Changing a nanobody against an LpdD-like domain from Brevibacillus

The target is the LpdD-like chaperone-like domain-containing protein from Brevibacillus, or possibly one domain of it: MKKRPFNIEVRRQMMGDDIVYLIGGGVVHIGAVATAYWQDEQVKVELITLPGHKEDQLALECASLACEHQKCTVTAIVGIHIDQASKEEIMLAVKTAREAMHEELFGETK

The starting binder is a nanobody, numbered sequentially along its chain: QVQLVESGGGLVQAEGSLRLSCLVSGDVSPEASMGWYRQAPGKQREFVARIRPSGEIMYADSVRGRFTISKDNSKKTLYLQMGSLQPEDTAVYYCRLAYNEEYWGQGTQVTVSS

Folding the sequences together gives this model.
Amino acid sequence: MKKRPFNIEVRRQMMGDDIVYLIGGGVVHIGAVATAYWQDEQVKVELITLPGHKEDQLALECASLACEHQKCTVTAIVGIHIDQASKEEIMLAVKTAREAMHEELFGETK
Amino acid sequence: QVQLVESGGGLVQAEGSLRLSCLVSGDVSPEASMGWYRQAPGKQREFVARIRPSGEIMYADSVRGRFTISKDNSKKTLYLQMGSLQPEDTAVYYCRLAYNEEYWGQGTQVTVSS
């Protein structure tokens, strides 16, 4: 298992041929949920953001990316919390989660 | 245990045709969707086509109109008929089967020369 900053992990669970991703780090919880699906040859996304959480953009991005590439309905559930996080720590966490999701979808490149 | 074995790849001239086959063995859910992905050297694996048990089919935009996915349940075989092949179609083609779990074949090489 690859170790990442803040113990950021992506877990994948299939539901039929659709997919749920659990993206957690730091003190893991549910901050945002995005579901992306195909309708009329376009990807559509529905987003739920819990009060006081900022994971919405990451959830939207992850669900949309996976739906686009996997051609199925995808739900991304994101919860990453770092106590007293500096701006640099927040940026590293988001970058790390994006990289983890990319590795999950495509495998490591280079 | 489920196994997928692709065949039918090879070298073909541009504008040519190939038919890929994927033989499925083992206990396979009748609810499984079946599809094809491809990966060119130095590129990410990409979706090509999928067929669901309902008969619903989806194609990547890059292959729509040129490729046809089909299956023969009695032979447990998934097919990809590839027409109007171009050099950019050069890749290893993988068969995929998915329902609550996913399975991948080892791939078959398709090389399209100009």

The site spans strands bearing the target's R12, M14 and W38, loops bearing G16, D17 and K71, and a helix bearing F106. At the start, the nanobody's CDR3 lies against R12, M14, G16 and D17. Its CDR1 also reaches D17, its CDR2 meets D17, W38 and K71, and its framework touches K71 and F106. Every structure and binding effect here is computed, not measured.

1. What does Y99→W do in the nanobody's CDR3? Predicted binding is greatly reduced. Y99 rests against the target's G16, where the lack of a side chain lets a ring approach the backbone. With tryptophan the complex cannot be placed reliably, perhaps because the larger ring fits poorly in these surroundings.

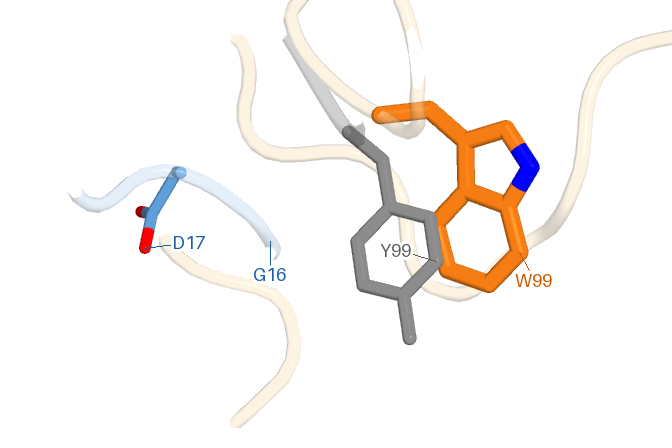
Y99→W is overlaid on the earlier pose near target G16 and D17, with the old side chain gray, the new one orange and target residues blue. Here and below, any dashes link polar atoms that lie close in one sampled model; the text goes by what most predictions agree on, which may be fewer bonds.

2. How does E102→M, further along CDR3, compare with the starting design? Predicted binding is essentially unchanged. Methionine gives up glutamate's salt bridge to the target's R12 but keeps the contact with M14. Meanwhile the nanobody's R96 no longer sits close to the like-charged R12 and gains a hydrogen bond to target Q70. Losses and gains may cancel, and the change is not kept.

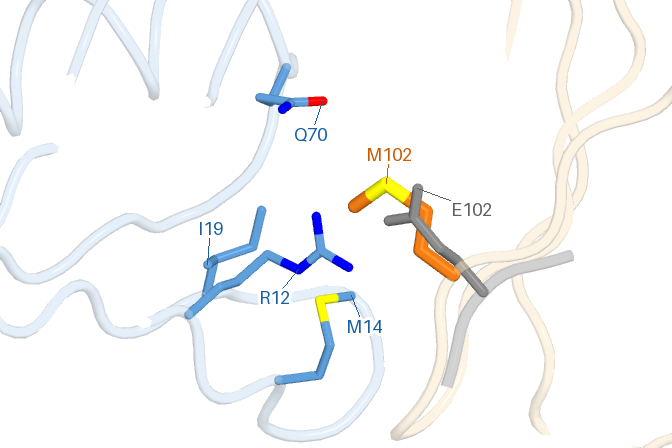
E102→M is shown with target R12, M14, I19 and Q70.

3. What happens with N100→H in CDR3? This design is a far poorer predicted binder. N100 hydrogen-bonds to the backbone of the target's G16 through both its own backbone and its side chain. Histidine yields no dependable model, and its ring may be unable to reproduce that arrangement.

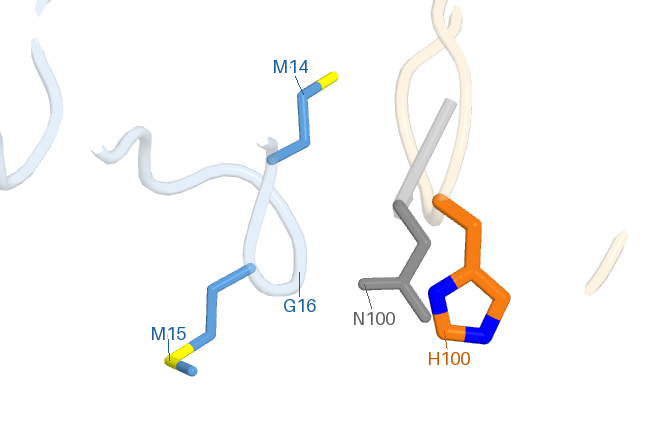
N100→H is overlaid on the earlier pose beside target M14, M15 and G16.

4. And a smaller polar residue there, N100→S? It comes out far behind in the prediction, with no convincing placement on the target. Serine can form hydrogen bonds, but it may be too short to reach the G16 backbone as asparagine does.

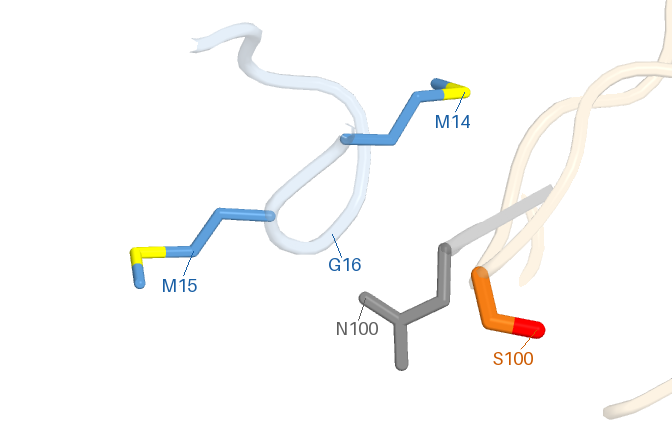
N100→S is overlaid on the earlier pose next to target M14, M15 and G16.

5. What follows from A98→G, also in CDR3? The change is expected to reduce affinity sharply. A98 sits against the target's D17, and with glycine the binding mode becomes uncertain. Removing the methyl group plausibly costs a close contact and loosens the loop.

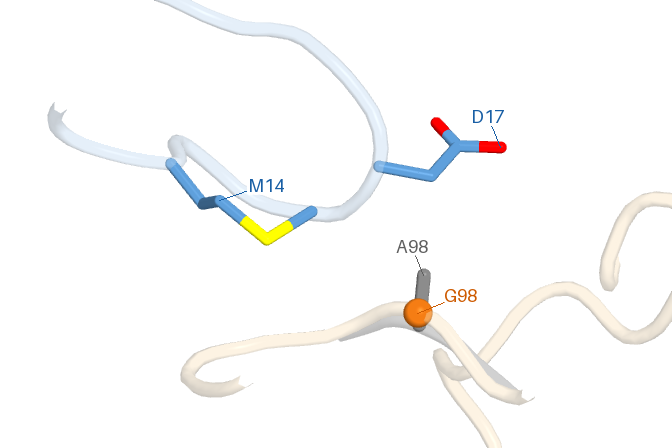
A98→G is overlaid on the earlier pose with target M14 and D17.

6. How does S33→G fare in CDR1? It ranks much lower in the prediction. S33 both touches and hydrogen-bonds to the target's D17. Glycine has no hydroxyl to offer that carboxylate, which may be why no trustworthy complex emerges.

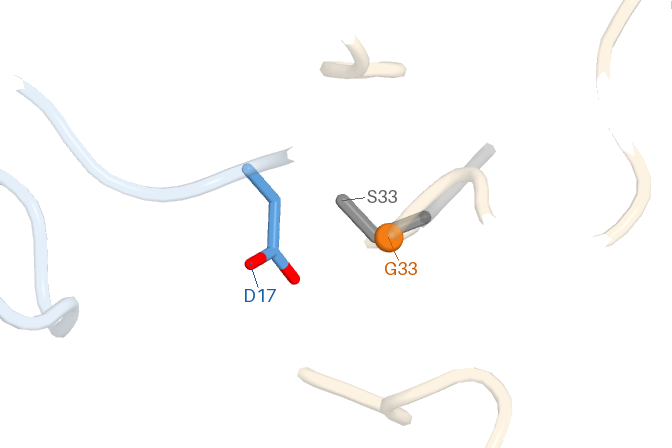
S33→G is shown with target D17.

7. What about S33→T/R50→L/M58→V/Y99→W, spread across all three CDRs? This is a better predicted binder, and it becomes the best design so far with all four changes carried forward. T33 preserves the hydrogen bond and contact with target D17. In CDR2, R50 had a salt bridge to D17 and a hydrogen bond to the backbone of target K71, whereas L50 leans on K71, whose long aliphatic stem suits a nonpolar neighbor. V58 keeps methionine's contacts with target W38 and K71, and W99 lies against G16.

Elsewhere in the nanobody, R52 now hydrogen-bonds to the K71 backbone, framework Y37 touches target H69 and hydrogen-bonds to its backbone, and R96 no longer crowds R12. No single change can take the credit. Y99→W does very badly alone in the prediction, so its effect appears to depend on its companions.

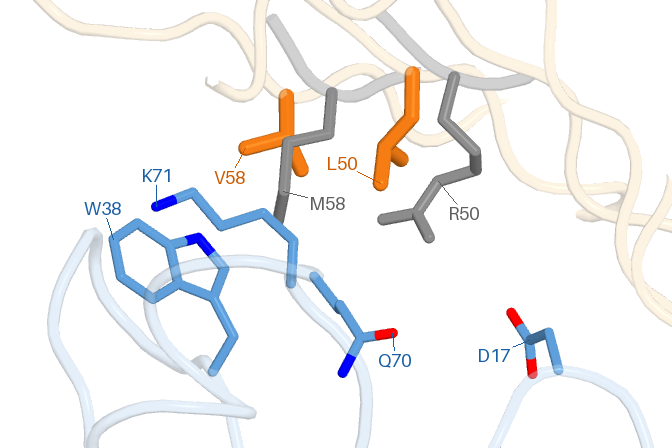
M58→V and R50→L are shown with target D17, W38, Q70 and K71.

8. Building on that design, what does L50→T/R52→D/N100→G/E102→L do to CDR2 and CDR3? Predicted binding is severely reduced, and no reliable complex forms in the model. R52 makes a salt bridge with the target's D17, so aspartate there could turn attraction into repulsion. The side chains that meet target K71, G16 and R12 are replaced too, so the blame cannot be assigned.

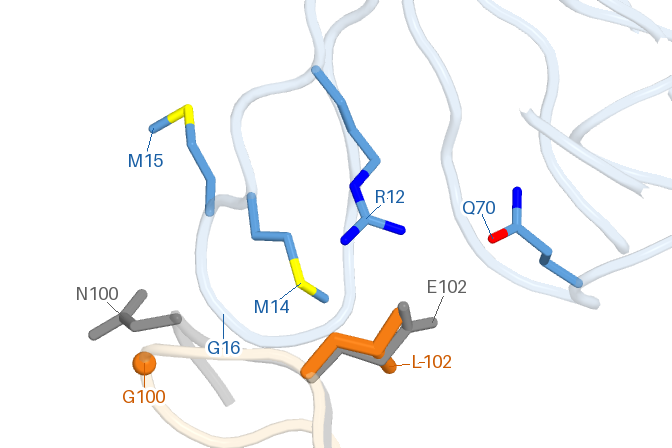
E102→L and N100→G are overlaid on the earlier pose with target R12, M14, M15, G16 and Q70.

9. How does R52→Y compare as a lone change in CDR2? It ranks far below the best design so far in the prediction. Arginine reaches both the target's D17 and the K71 backbone, while tyrosine leaves the docking unresolved. A rigid, neutral ring is probably a poor substitute for that long, flexible hydrogen-bond donor.

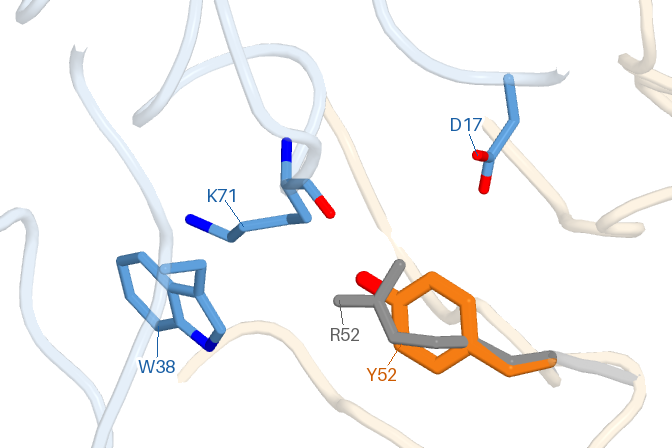
R52→Y is overlaid on the earlier pose near target D17, W38 and K71.

10. What is the result of R52→L/V58→P/N100→A/E102→P in CDR2 and CDR3? The set is expected to reduce affinity heavily, and it gives no credible binding mode. It removes the polar side chains that engage target D17, K71, G16 and R12. The prolines also constrain the nanobody's backbone beside target W38 and M14. Any of these could be responsible.

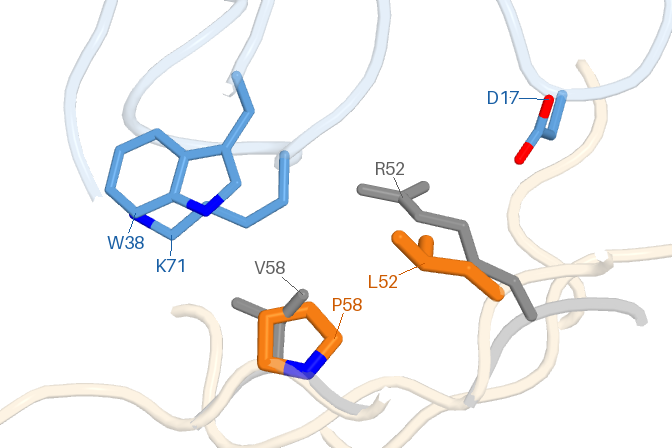
R52→L and V58→P are overlaid on the earlier pose with target D17, W38 and K71.

11. Where does the nonpolar set L50→M/R96→F/A98→F/E102→L, in the same two loops, land? It comes out well behind in the prediction, without a dependable placement. R96 only grazes target M14, I19 and Q70, but A98 sits directly against D17, where a phenyl ring might crowd the carboxylate. The contacts with target K71 and R12 are disturbed as well, so the cause remains open.

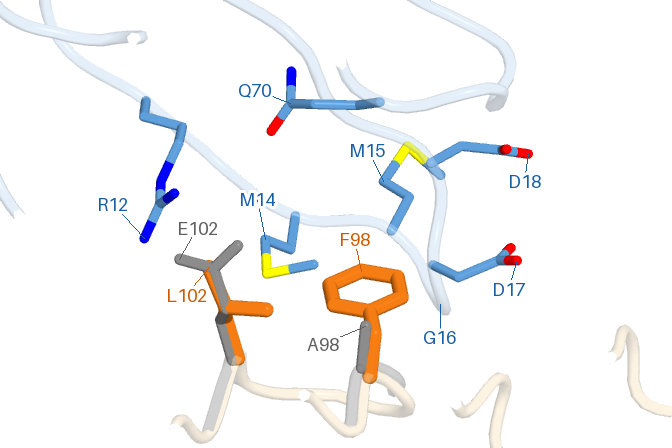
A98→F and E102→L are overlaid on the earlier pose with target R12, M14, M15, G16, D17, D18 and Q70.

12. What does L50→G do by itself in CDR2? The design is a much poorer predicted binder, and its position on the target is uncertain. Leucine covers part of the target's K71, and glycine presumably leaves a gap there.

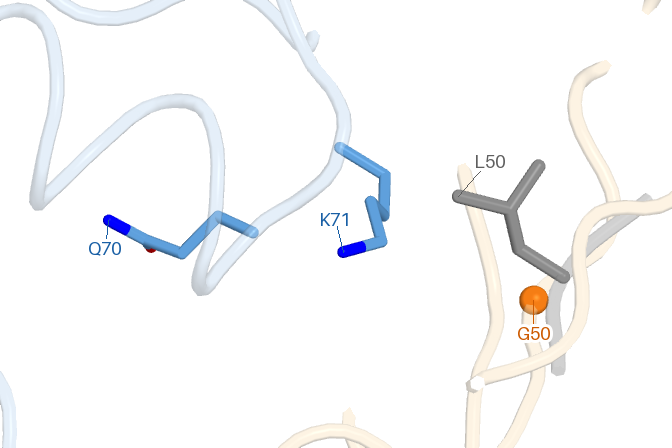
L50→G is shown with target Q70 and K71.

13. Back in CDR3, how does N100→L fare? Predicted binding is strongly reduced, with no convincing model of the complex. Leucine branches like asparagine, but its side chain cannot hydrogen-bond to the target's G16 backbone. Similar shape alone seems insufficient.

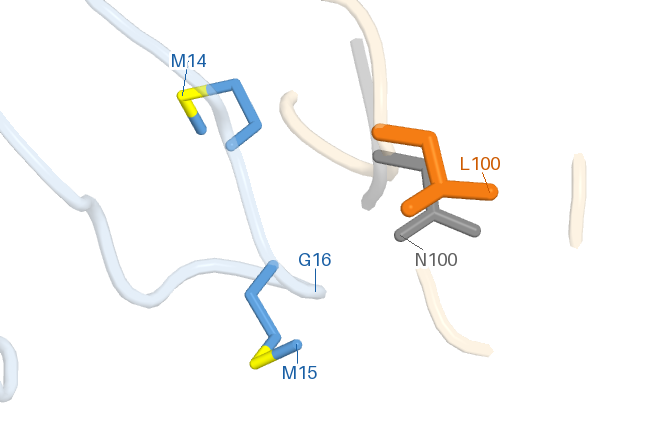
N100→L is shown beside target M14, M15 and G16.

14. And N100→D? It ranks lower in the prediction, though by less than the other replacements at this position. Aspartate retains the modelled hydrogen bonds to the G16 backbone, so the contacts do not explain the drop. Its shape and polarity may preserve the fit, while its charge may be less welcome near the target's acidic D17.

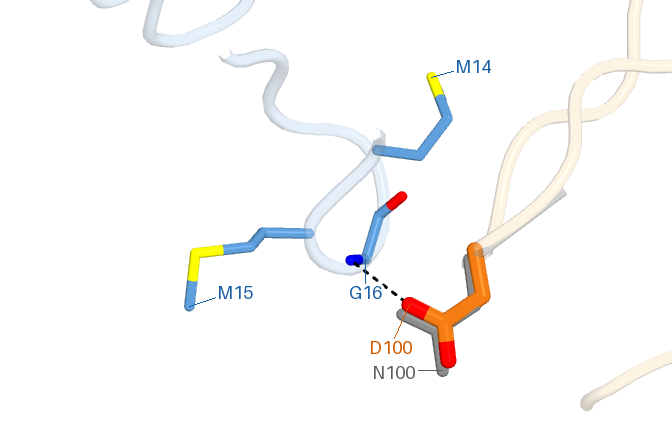
N100→D is shown with target M14, M15 and G16.

15. What does E102→M do in CDR3 of the best design so far? It is expected to enhance affinity substantially, and it is carried forward. The salt bridge to target R12 goes, but methionine lies against both R12 and M14, a sensible setting for a flexible nonpolar chain. The nanobody's R96 gains a hydrogen bond to target Q70 and framework W104 meets target T109, although R52 loses its salt bridge to D17. In design 2 the same change is neutral and methionine touches only M14, so the changes from design 7 may help it sit more snugly.

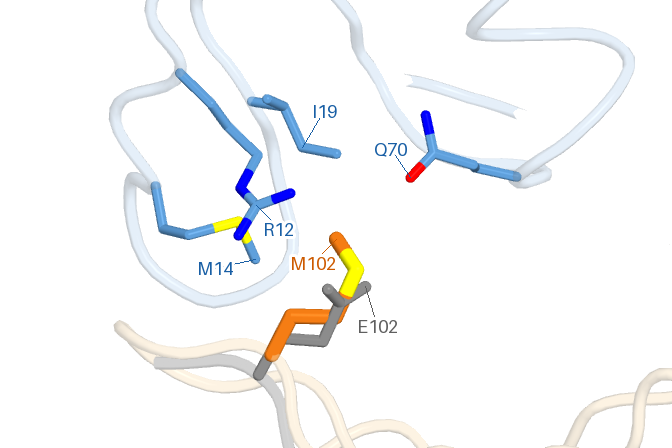
E102→M is shown among target R12, M14, I19 and Q70.

16. How does L50→P in CDR2 compare with this new design? It comes out far behind in the prediction and cannot be docked with confidence. Proline is nonpolar, but it probably lacks leucine's reach toward the target's K71 and may distort the nanobody's backbone.

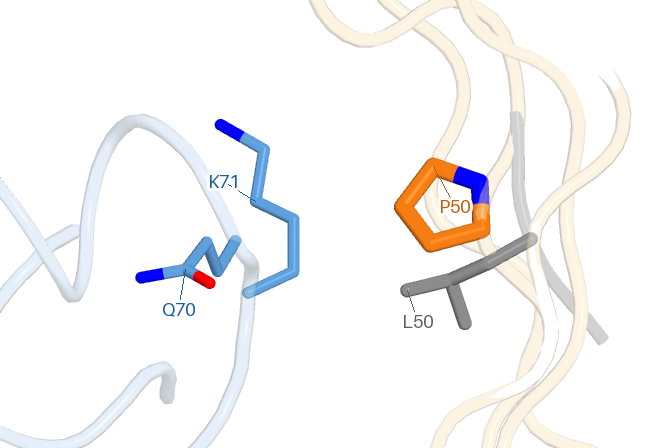
L50→P is overlaid on the earlier pose with target Q70 and K71.

17. What happens with P53→G, also in CDR2? Predicted binding is improved, and the change is kept. Neither residue makes a lasting contact with the target, so the contacts offer no explanation. Glycine might let the loop beside R52 settle more comfortably.

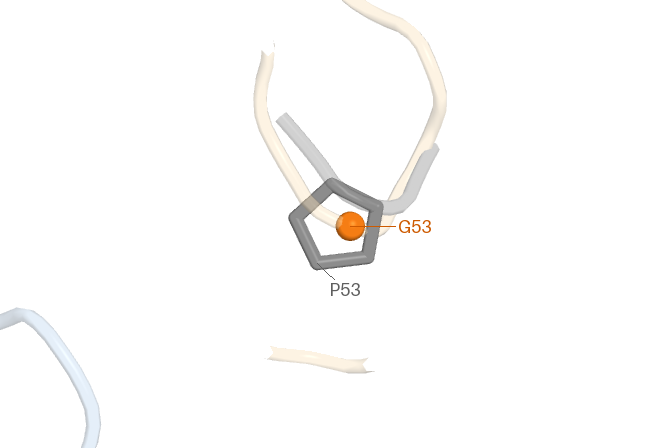
P53→G is shown, with no target residue near enough to draw.

Design 17 is the best overall and a far better predicted binder than the start. It carries S33→T/R50→L/P53→G/M58→V/Y99→W/E102→M: QVQLVESGGGLVQAEGSLRLSCLVSGDVSPEATMGWYRQAPGKQREFVALIRGSGEIVYADSVRGRFTISKDNSKKTLYLQMGSLQPEDTAVYYCRLAWNEMYWGQGTQVTVSS

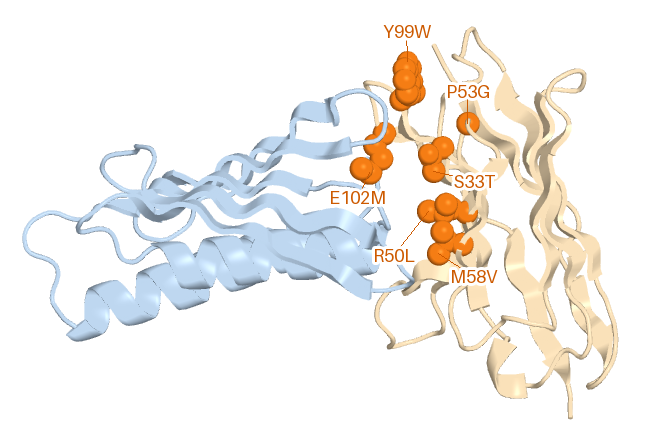
The whole final complex is shown with the target pale blue, the nanobody pale orange and the side chains that differ from the start as orange spheres.

What does this target want from a binder? At its G16 and D17 loop, the predictions favor a close, polar fit: a small hydroxyl side chain at nanobody position 33, alanine at 98, an aromatic ring at 99 and asparagine at 100. Tryptophan at 99 is supported only alongside the other changes. Around target K71 and W38, they favor leucine at 50, valine at 58 and arginine at 52 to bond with the K71 backbone, with glycine next door at 53. Against target R12 and M14, methionine at 102 is preferred once those contacts at 50, 58 and 99 are in place, with R96 reaching Q70.

The unchanged framework completes the modelled interface. Nanobody Y37 meets target H69, F47 meets K71, and R64 forms a salt bridge with E41. Nanobody Q44, R45 and W104 cover the target's H102, L105, F106, G107 and T109.

The predictions argue against glycine at 33, 50 or 98, proline at 50, tyrosine at 52, and every replacement tried for N100. They also caution against prizing salt bridges for their own sake, since the best design gives up all of the original ones to R12 and D17.